The target is a DUF2268 domain-containing protein from Pseudomonadota.

Target sequence: MQPDPSDRLFHLIAHEYGHIEQDPALDDENAPTTVLRQSLIEGTAELVAELISGQVSNVHLQSWTQGHVDEIDARFLADADSSDLSGWLYNGVGTPDQPGDLGYWVGYRIARAFYDKAGDKRAALRTLLDLKNPKDILAGSGWGTGPHG

Starting minibinder sequence: QEFDFDFDPSGSIDENVRRYKEERARYAGANGRGATRRERVRRAIRLARAALRILRRLLEDEPDRLSDEEYEDLADEYDRSSALLAALLAEQ

Predicted starting complex, target first:
Amino acid sequence: MQPDPSDRLFHLIAHEYGHIEQDPALDDENAPTTVLRQSLIEGTAELVAELISGQVSNVHLQSWTQGHVDEIDARFLADADSSDLSGWLYNGVGTPDQPGDLGYWVGYRIARAFYDKAGDKRAALRTLLDLKNPKDILAGSGWGTGPHG
Amino acid sequence: QEFDFDFDPSGSIDENVRRYKEERARYAGANGRGATRRERVRRAIRLARAALRILRRLLEDEPDRLSDEEYEDLADEYDRSSALLAALLAEQ
């Protein structure tokens, strides 16, 4: 199967628009960041793009990660509090054995799980966009708990 | 370090997306941070304008190569991208 190798251009515009709806304080150059926090910043924008476009983003990562999800998730949890983003974000296109920008995909999965579990979807999206406590988002999503996470 | 990206309207959508993502990574690596809100607004406007140029070319220059459904899908994408551009310009 040849994956759809790219997002539609509208999806990318919608992703960047999602960042504009996020709390401006999230882009403060003096604010500390972690792999979890930054992945949720990007993953929430991916979720917004999906909600606006109707198209799932990063389809090639979904295909590539088959059979690797538990390993990726364990590594992400081990790195979640790290300030070194280079293993997860903004690390180029990657290689066939190690795709770049996996943090976008993990962050999206956490944000989507949080959103899907919420009874009030508007409130959940606002919580994701404000991102006041990344660890509360992670816990509320159920991601990384038990065999399905 | 300035975010230095310009879409090639004659290029494929896939290649333009790849180049955008590479420049995004280059910028973050060079600056040790993600983009600011101002930078993101500028990127989104550039993306929307490039998308509109590519879609206009397909709709106007090669319409006979499109089924009716394909034409309507691209026209819808054009309209939606145009609406996002207007919203982004209001954010400047």
């Amino acid at each position: 199967m040849q994956p759809d190798p790219s997002d539609r251009l509208f999806h990318l515009i919608a992703h960047e628009y999602g960042h504009i709806e996020q709390d401006p304080a999230l882009d403060d150059e003096n604010a500390p960041t972690t792999v979890l926090r930054q992945s949720l910043i990007e993953g929430t924008a991916e979720l917004v793009a999906e909600l606006i476009s109707g198209q799932v983003s990063n389809v090639h990562l979904q295909s590539w990660t088959q059979g690797h999800v538990d390993e990726i998730d364990a590594r992400f949890l081990a790195d979640a509090d790290s300030s070194d983003l280079s293993g997860w974000l903004y690390n180029g296109v990657g290689t066939p054995d190690q795709p770049g920008d996996l943090g976008y995909w993990v962050g999206y999965r956490i944000a989507r799980a949080f959103y899907d579990k919420a009874g009030d979807k508007r409130a959940a999206l606002r919580t994701l966009l404000d991102l006041k406590n990344p660890k509360d988002i992670l816990a509320g999503s159920g991601w990384g708990t038990g065999p399905h996470g | 370090q300035e975010f230095d990206f310009d879409f090639d309207p004659s290029g494929s959508i896939d290649e333009n997306v790849r180049r955008y993502k590479e420049e995004r990574a280059r910028y973050a690596g060079a600056n040790g941070r993600g983009a600011t809100r101002r930078e993101r607004v500028r990127r989104a406007i550039r993306l929307a304008r490039a998308a509109l140029r590519i879609l206009r070319r397909l709709l106007e220059d090669e319409p006979d190569r499109l089924s009716d459904e394909e034409y309507e899908d691209l026209a819808d994408e054009y309209d939606r991208s145009s609406a996002l551009l207007a919203a982004l310009l209001a954010e400047q």

All structures and outcomes here are computed predictions, unverified by measurement.

The first mutant carries R80P in binder helix 3, where Arg80 rests against target Phe10 and hydrogen-bonds to the backbone of target Ile52. In the model, it behaves as a severely compromised binder beside the starting design, which remains the reference. No reliable bound arrangement emerges, plausibly because proline disrupts the helix.

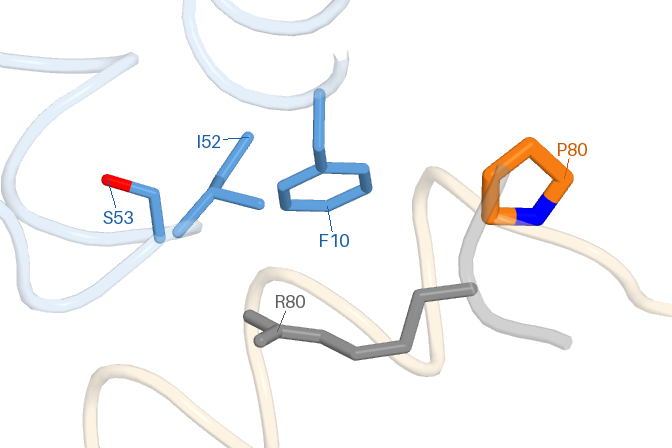
R80P overlaid on the earlier pose, with the old side chain gray, the new one orange, and target Phe10, Ile52 and Ser53 blue. Only one of the repeated predictions is pictured each time, with dashes for its possible hydrogen bonds; a bond that most other predictions lack is treated as absent in the text.

Y20D and E77D are made together. Binder Tyr20 contacts target Leu12 and Glu16, while binder Glu77 meets target Phe10 and forms a salt bridge with Arg8. Predicted binding after these mutations is about the same, and neither is kept. Asp20 has no stable partner, and Asp77 hydrogen-bonds to target Ser6 and the Asp7 backbone but lies near Asp7's negative charge. Gains and losses may cancel.

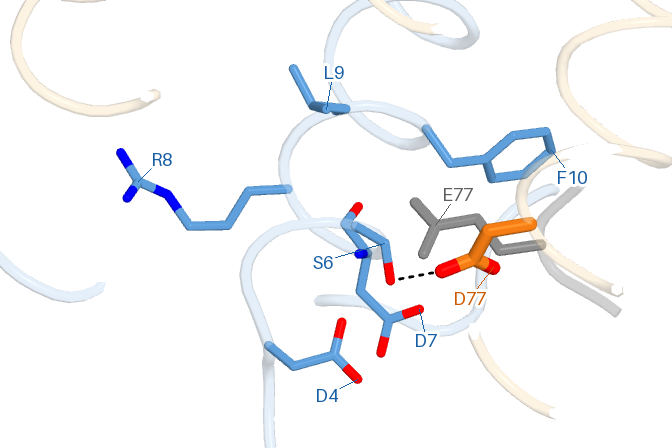
E77D beside target Ser6, Asp7, Arg8 and Phe10.

E77N alone replaces the same glutamate, the partner of target Arg8, with a neutral amide. Against the reference, its modelled binding is judged better, and it becomes the new reference. Asn77 gives up the salt bridge but hydrogen-bonds to target Ser6 and Asp7. The amide probably suits this spot because it can donate hydrogen bonds without repelling Asp7.

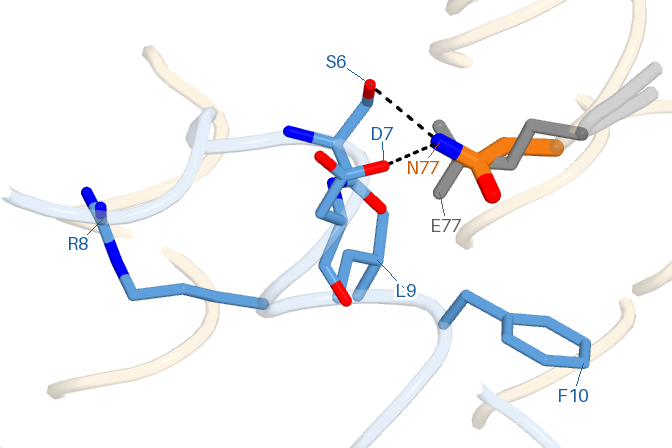
E77N with target residues Ser6 through Phe10.

R80V shortens a binder side chain that now touches target Phe10 and the Ser53 backbone. Compared with the reference, it produces much looser predicted binding and is discarded. Val80 still meets Phe10, but the hydrogen bond to Ser53 disappears. Valine's short reach and poor fit to helices may be responsible.

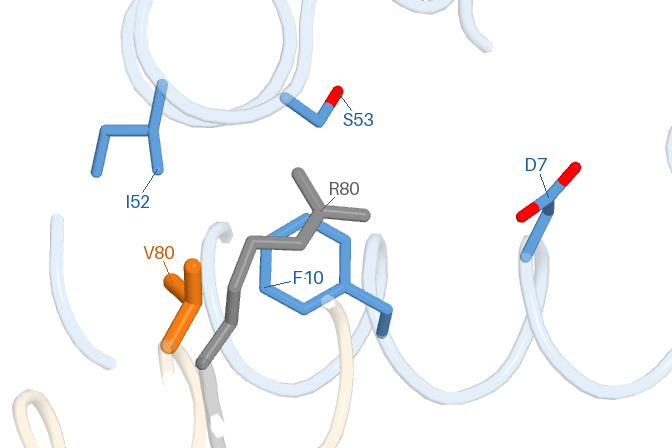
R80V near target Asp7, Phe10, Ile52 and Ser53.

I13L alters binder helix 1 where Ile13 lies against target Pro5, Ser6 and Leu9. The mutant's computed affinity sinks below that of the reference, so isoleucine stays. Leu13 keeps Pro5 and Leu9 but loses Ser6, and binder Arg40 parts from target His19. The different branching may shift how the binder sits.

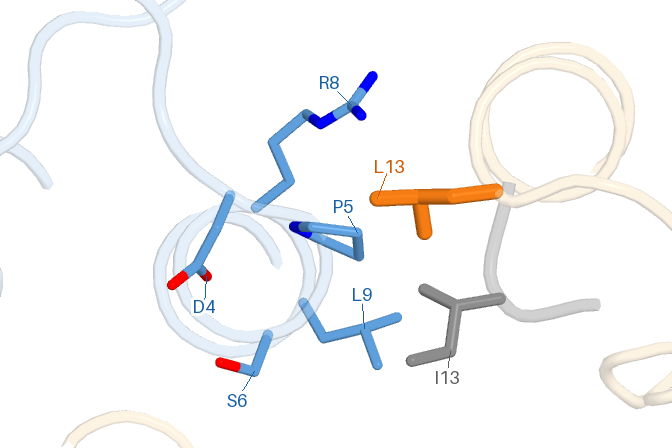
I13L beside target Pro5, Ser6 and Leu9.

In binder helix 3, D73A removes a carboxylate lying close to target Asp4. If this mutation is made, the binder is expected to bind better, so it joins E77N in the reference. Ala73 nestles against Asp4, and binder Arg80 gains a salt bridge to target Asp7. Relief of charge repulsion is the likely explanation.

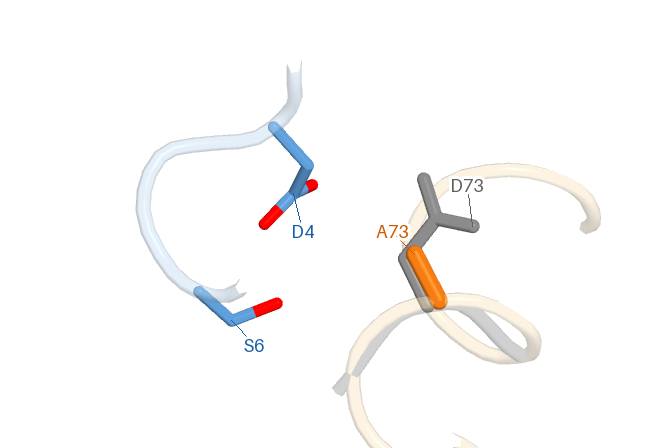
D73A with target Asp4 and Ser6.

The next mutant combines A25S and G32A. Binder Ala25 touches target Tyr90, while Gly32, in a binder loop, has no lasting contact. The mutant behaves as an improved binder in the model and becomes the reference. Ser25 hydrogen-bonds to target Asp101 and the backbone of Asn91 and Gly92, whereas Ala32 only grazes target Gln38 and Tyr90. Binder Arg37 and Arg40 also gain salt bridges to target Asp23. The hydroxyl plausibly anchors the target loop, although neither mutation is tested alone.

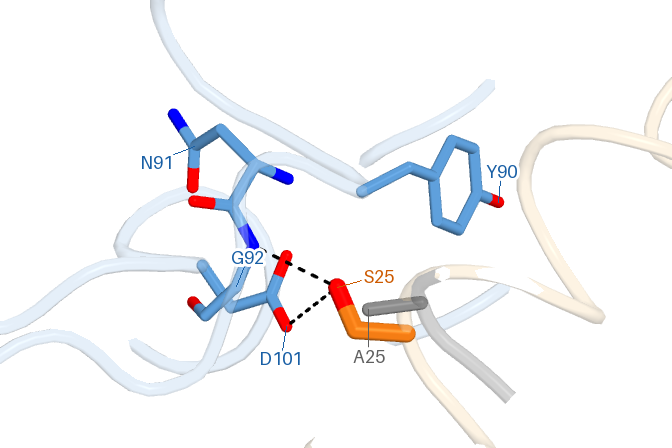
A25S among target Tyr90, Asn91, Gly92 and Asp101.

A28I and L47M change binder Ala28, which faces target Tyr90, and binder Leu47, which leans on target Glu16. Binding after these mutations is predicted to be far weaker, and both are dropped. Ile28 retains Tyr90 and Met47 additionally reaches target Leu12 and Ile13, but binder Ser25 loses its bond to target Asp101. Extra bulk may displace the loop, though either mutation could be responsible.

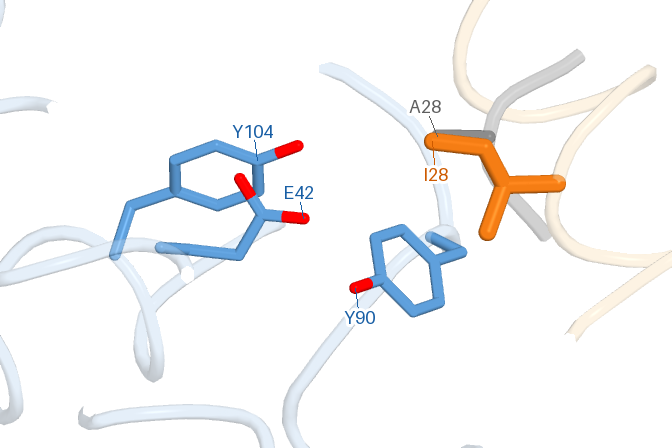
A28I near target Glu42, Tyr90 and Tyr104.

R40Y and R80Q replace two binder arginines. Arg40 pairs with target Asp23 and Asp27 and touches Leu26, while Arg80 lies on target Phe10. Assessed against the reference, the mutant's computed binding is worse, and it is set aside. Gln80 keeps Phe10, and Tyr40 contacts target His19 and Leu26 without the salt bridges. Losing charge beside the aspartates is a plausible cost, but Gln80 may contribute.

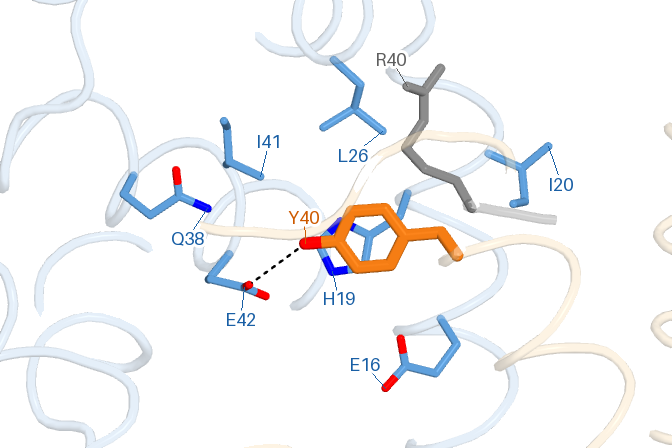
R40Y amid target Glu16, His19, Ile20 and Leu26.

N77F puts an aromatic ring where binder Asn77 hydrogen-bonds to target Ser6 and Asp7. Relative to the reference, it produces far looser modelled binding and is rejected. The binder can no longer be placed with confidence. Phenylalanine cannot make those hydrogen bonds and may be too large for this polar site.

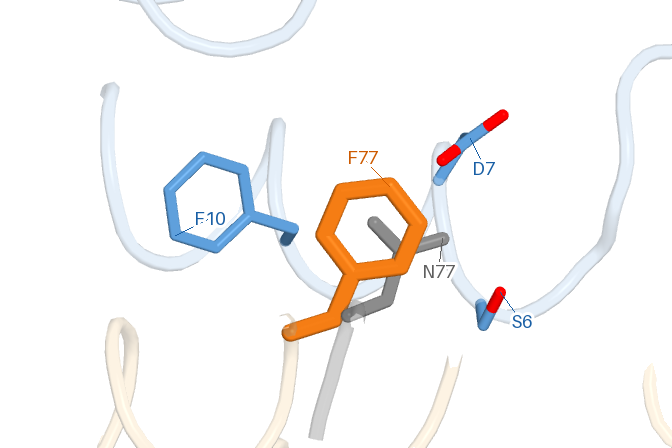
N77F with target Ser6, Asp7 and Phe10.

E22I is paired with L47P. Binder Glu22 hydrogen-bonds to the backbone of target Val93, and binder Leu47 adjoins target Glu16. Predicted affinity falls far below that of the reference, which stands. Ile22 touches Val93 without the hydrogen bond, and Pro47 still meets Glu16, but binder Arg24 loses its salt bridge to that glutamate. Proline may distort helix 2, although its effect cannot be separated from that of Ile22.

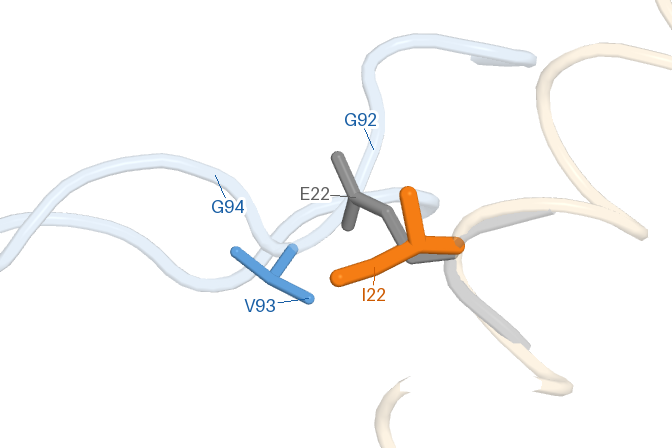
E22I beside target Gly92, Val93 and Gly94.

I54V trims binder Ile54, which touches target Leu9 from helix 2. With this mutation, the binder is expected to bind about equally well, and the reference is unchanged. Val54 makes no persistent contact, but binder Phe7 and Ile13 now reach Leu9 and may compensate.

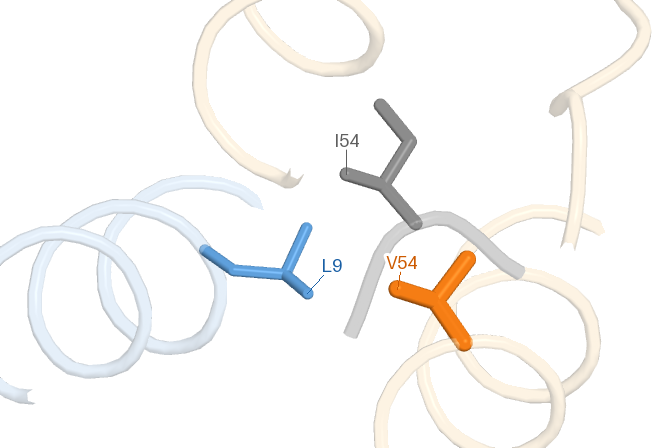
I54V and target Leu9.

R80Y exchanges the binder arginine lying on target Phe10 for an aromatic residue. In the model, this mutant behaves much like the reference, and it is not adopted. Tyr80 preserves the Phe10 contact. Taken with the proline and valine results, this suggests that a large side chain compatible with the helix matters more here than charge.

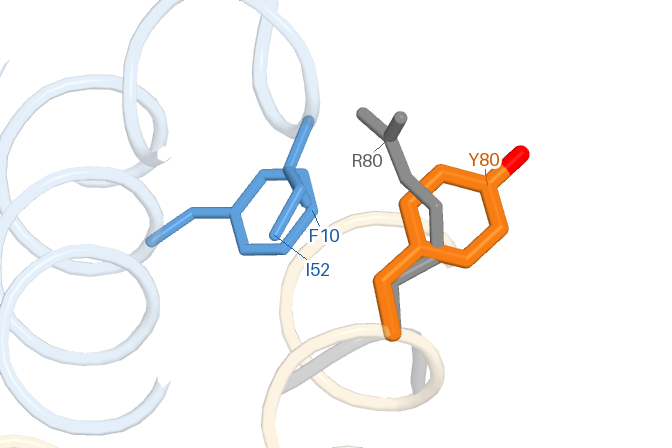
R80Y near target Phe10 and Ile52.

V41I and L88T alter binder residues that both contact target Ile20, with Leu88 also meeting target Tyr17. Computed binding after these mutations is much weaker, so neither is retained. Both new side chains keep their partners, yet binder Arg37 and Arg40 lose their salt bridges to target Asp23. Altered packing around Ile20 may shift helix 2, but the contacts do not single out either mutation.

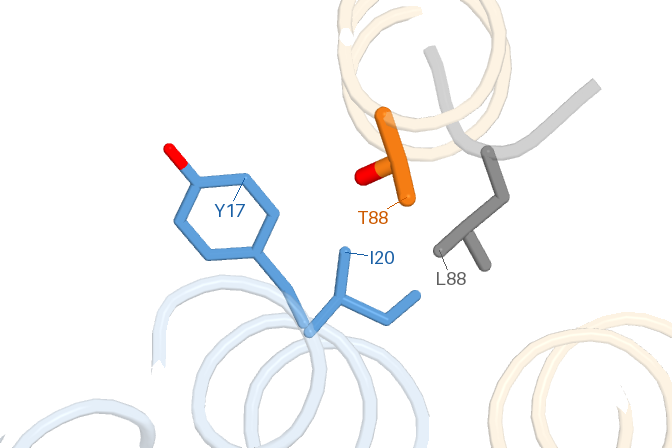
L88T beside target Tyr17 and Ile20.

R40K changes the binder arginine that pairs with target Asp23 and Asp27 to lysine. Weighed against the reference, its predicted binding is judged about equivalent, and arginine stays. Lys40 keeps the salt bridge to Asp27, while the links to Asp23 lapse. A positive charge near Asp27 may be enough, which also suggests that losing Asp23 does not alone explain the preceding mutant.

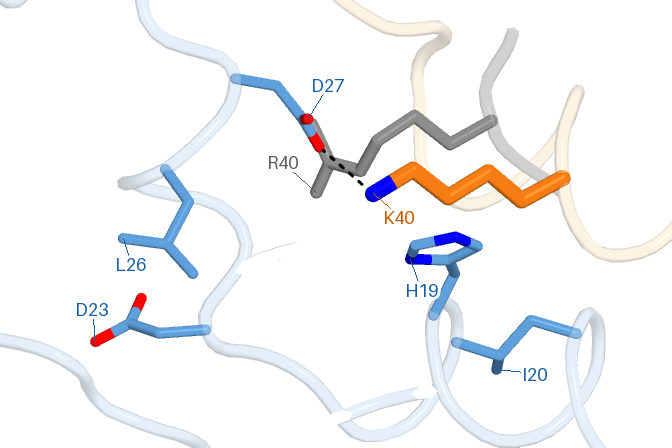
R40K with target Asp23, Leu26 and Asp27.

Y20F removes the hydroxyl from binder Tyr20, which rests on target Leu12. Compared with the reference, it gives looser predicted binding and is not kept. Phe20 touches target Leu12 and Glu16, while binder helix 2 loses some packing against target Leu9, Ile13 and Ile20. The cause is unclear, since the hydroxyl has no target bond in the reference and Y20D was tolerated alongside E77D in an earlier background.

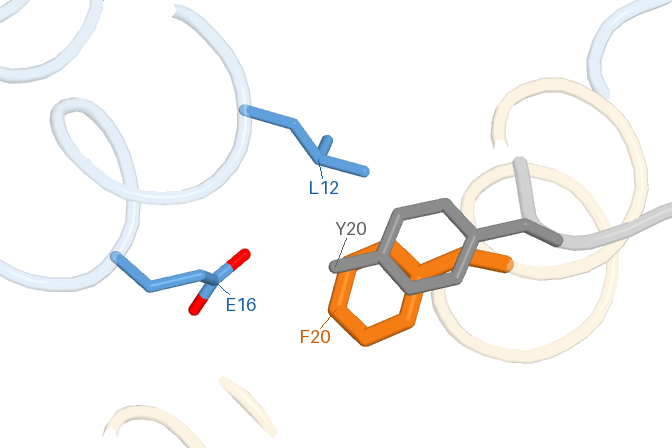
Y20F beside target Leu12 and Glu16.

The best design carries A25S, G32A, D73A and E77N. It has a confidently modelled interface and is predicted to bind far better than the starting design.

Final sequence: QEFDFDFDPSGSIDENVRRYKEERSRYAGANARGATRRERVRRAIRLARAALRILRRLLEDEPDRLSDEEYEALADNYDRSSALLAALLAEQ

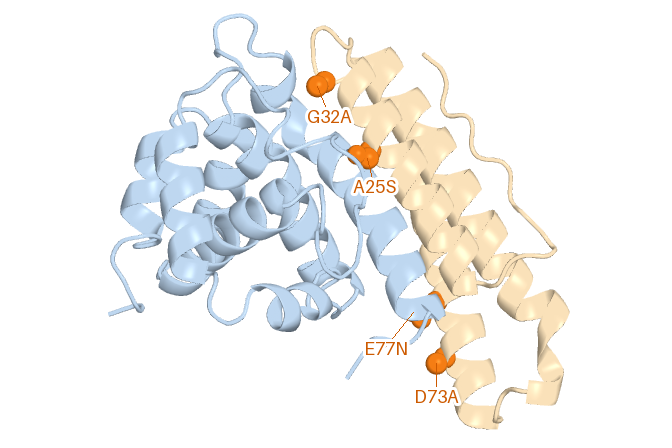
The final complex, with the target pale blue, the binder pale orange and the mutated side chains as orange spheres.

The predictions favor a binder that covers target Leu9, Phe10, Leu12, Ile13, Tyr17 and Ile20 with a largely nonpolar face, including binder Val17, Tyr20, Val41, Ala51, Leu84 and Leu88. Around that face, they favor a small, uncharged residue at binder position 73 and a neutral amide at 77, opposite target Asp4 and Asp7. Serine at binder position 25, introduced with alanine at 32, supplies hydrogen bonds to the target loop. Binder position 40 appears to suit a positive charge, 80 a large side chain such as arginine or tyrosine, and 13 isoleucine over leucine. In the binder, the predictions argue against proline within the interface helices, valine at 80, phenylalanine at 20 or 77, and the combinations A28I with L47M and V41I with L88T.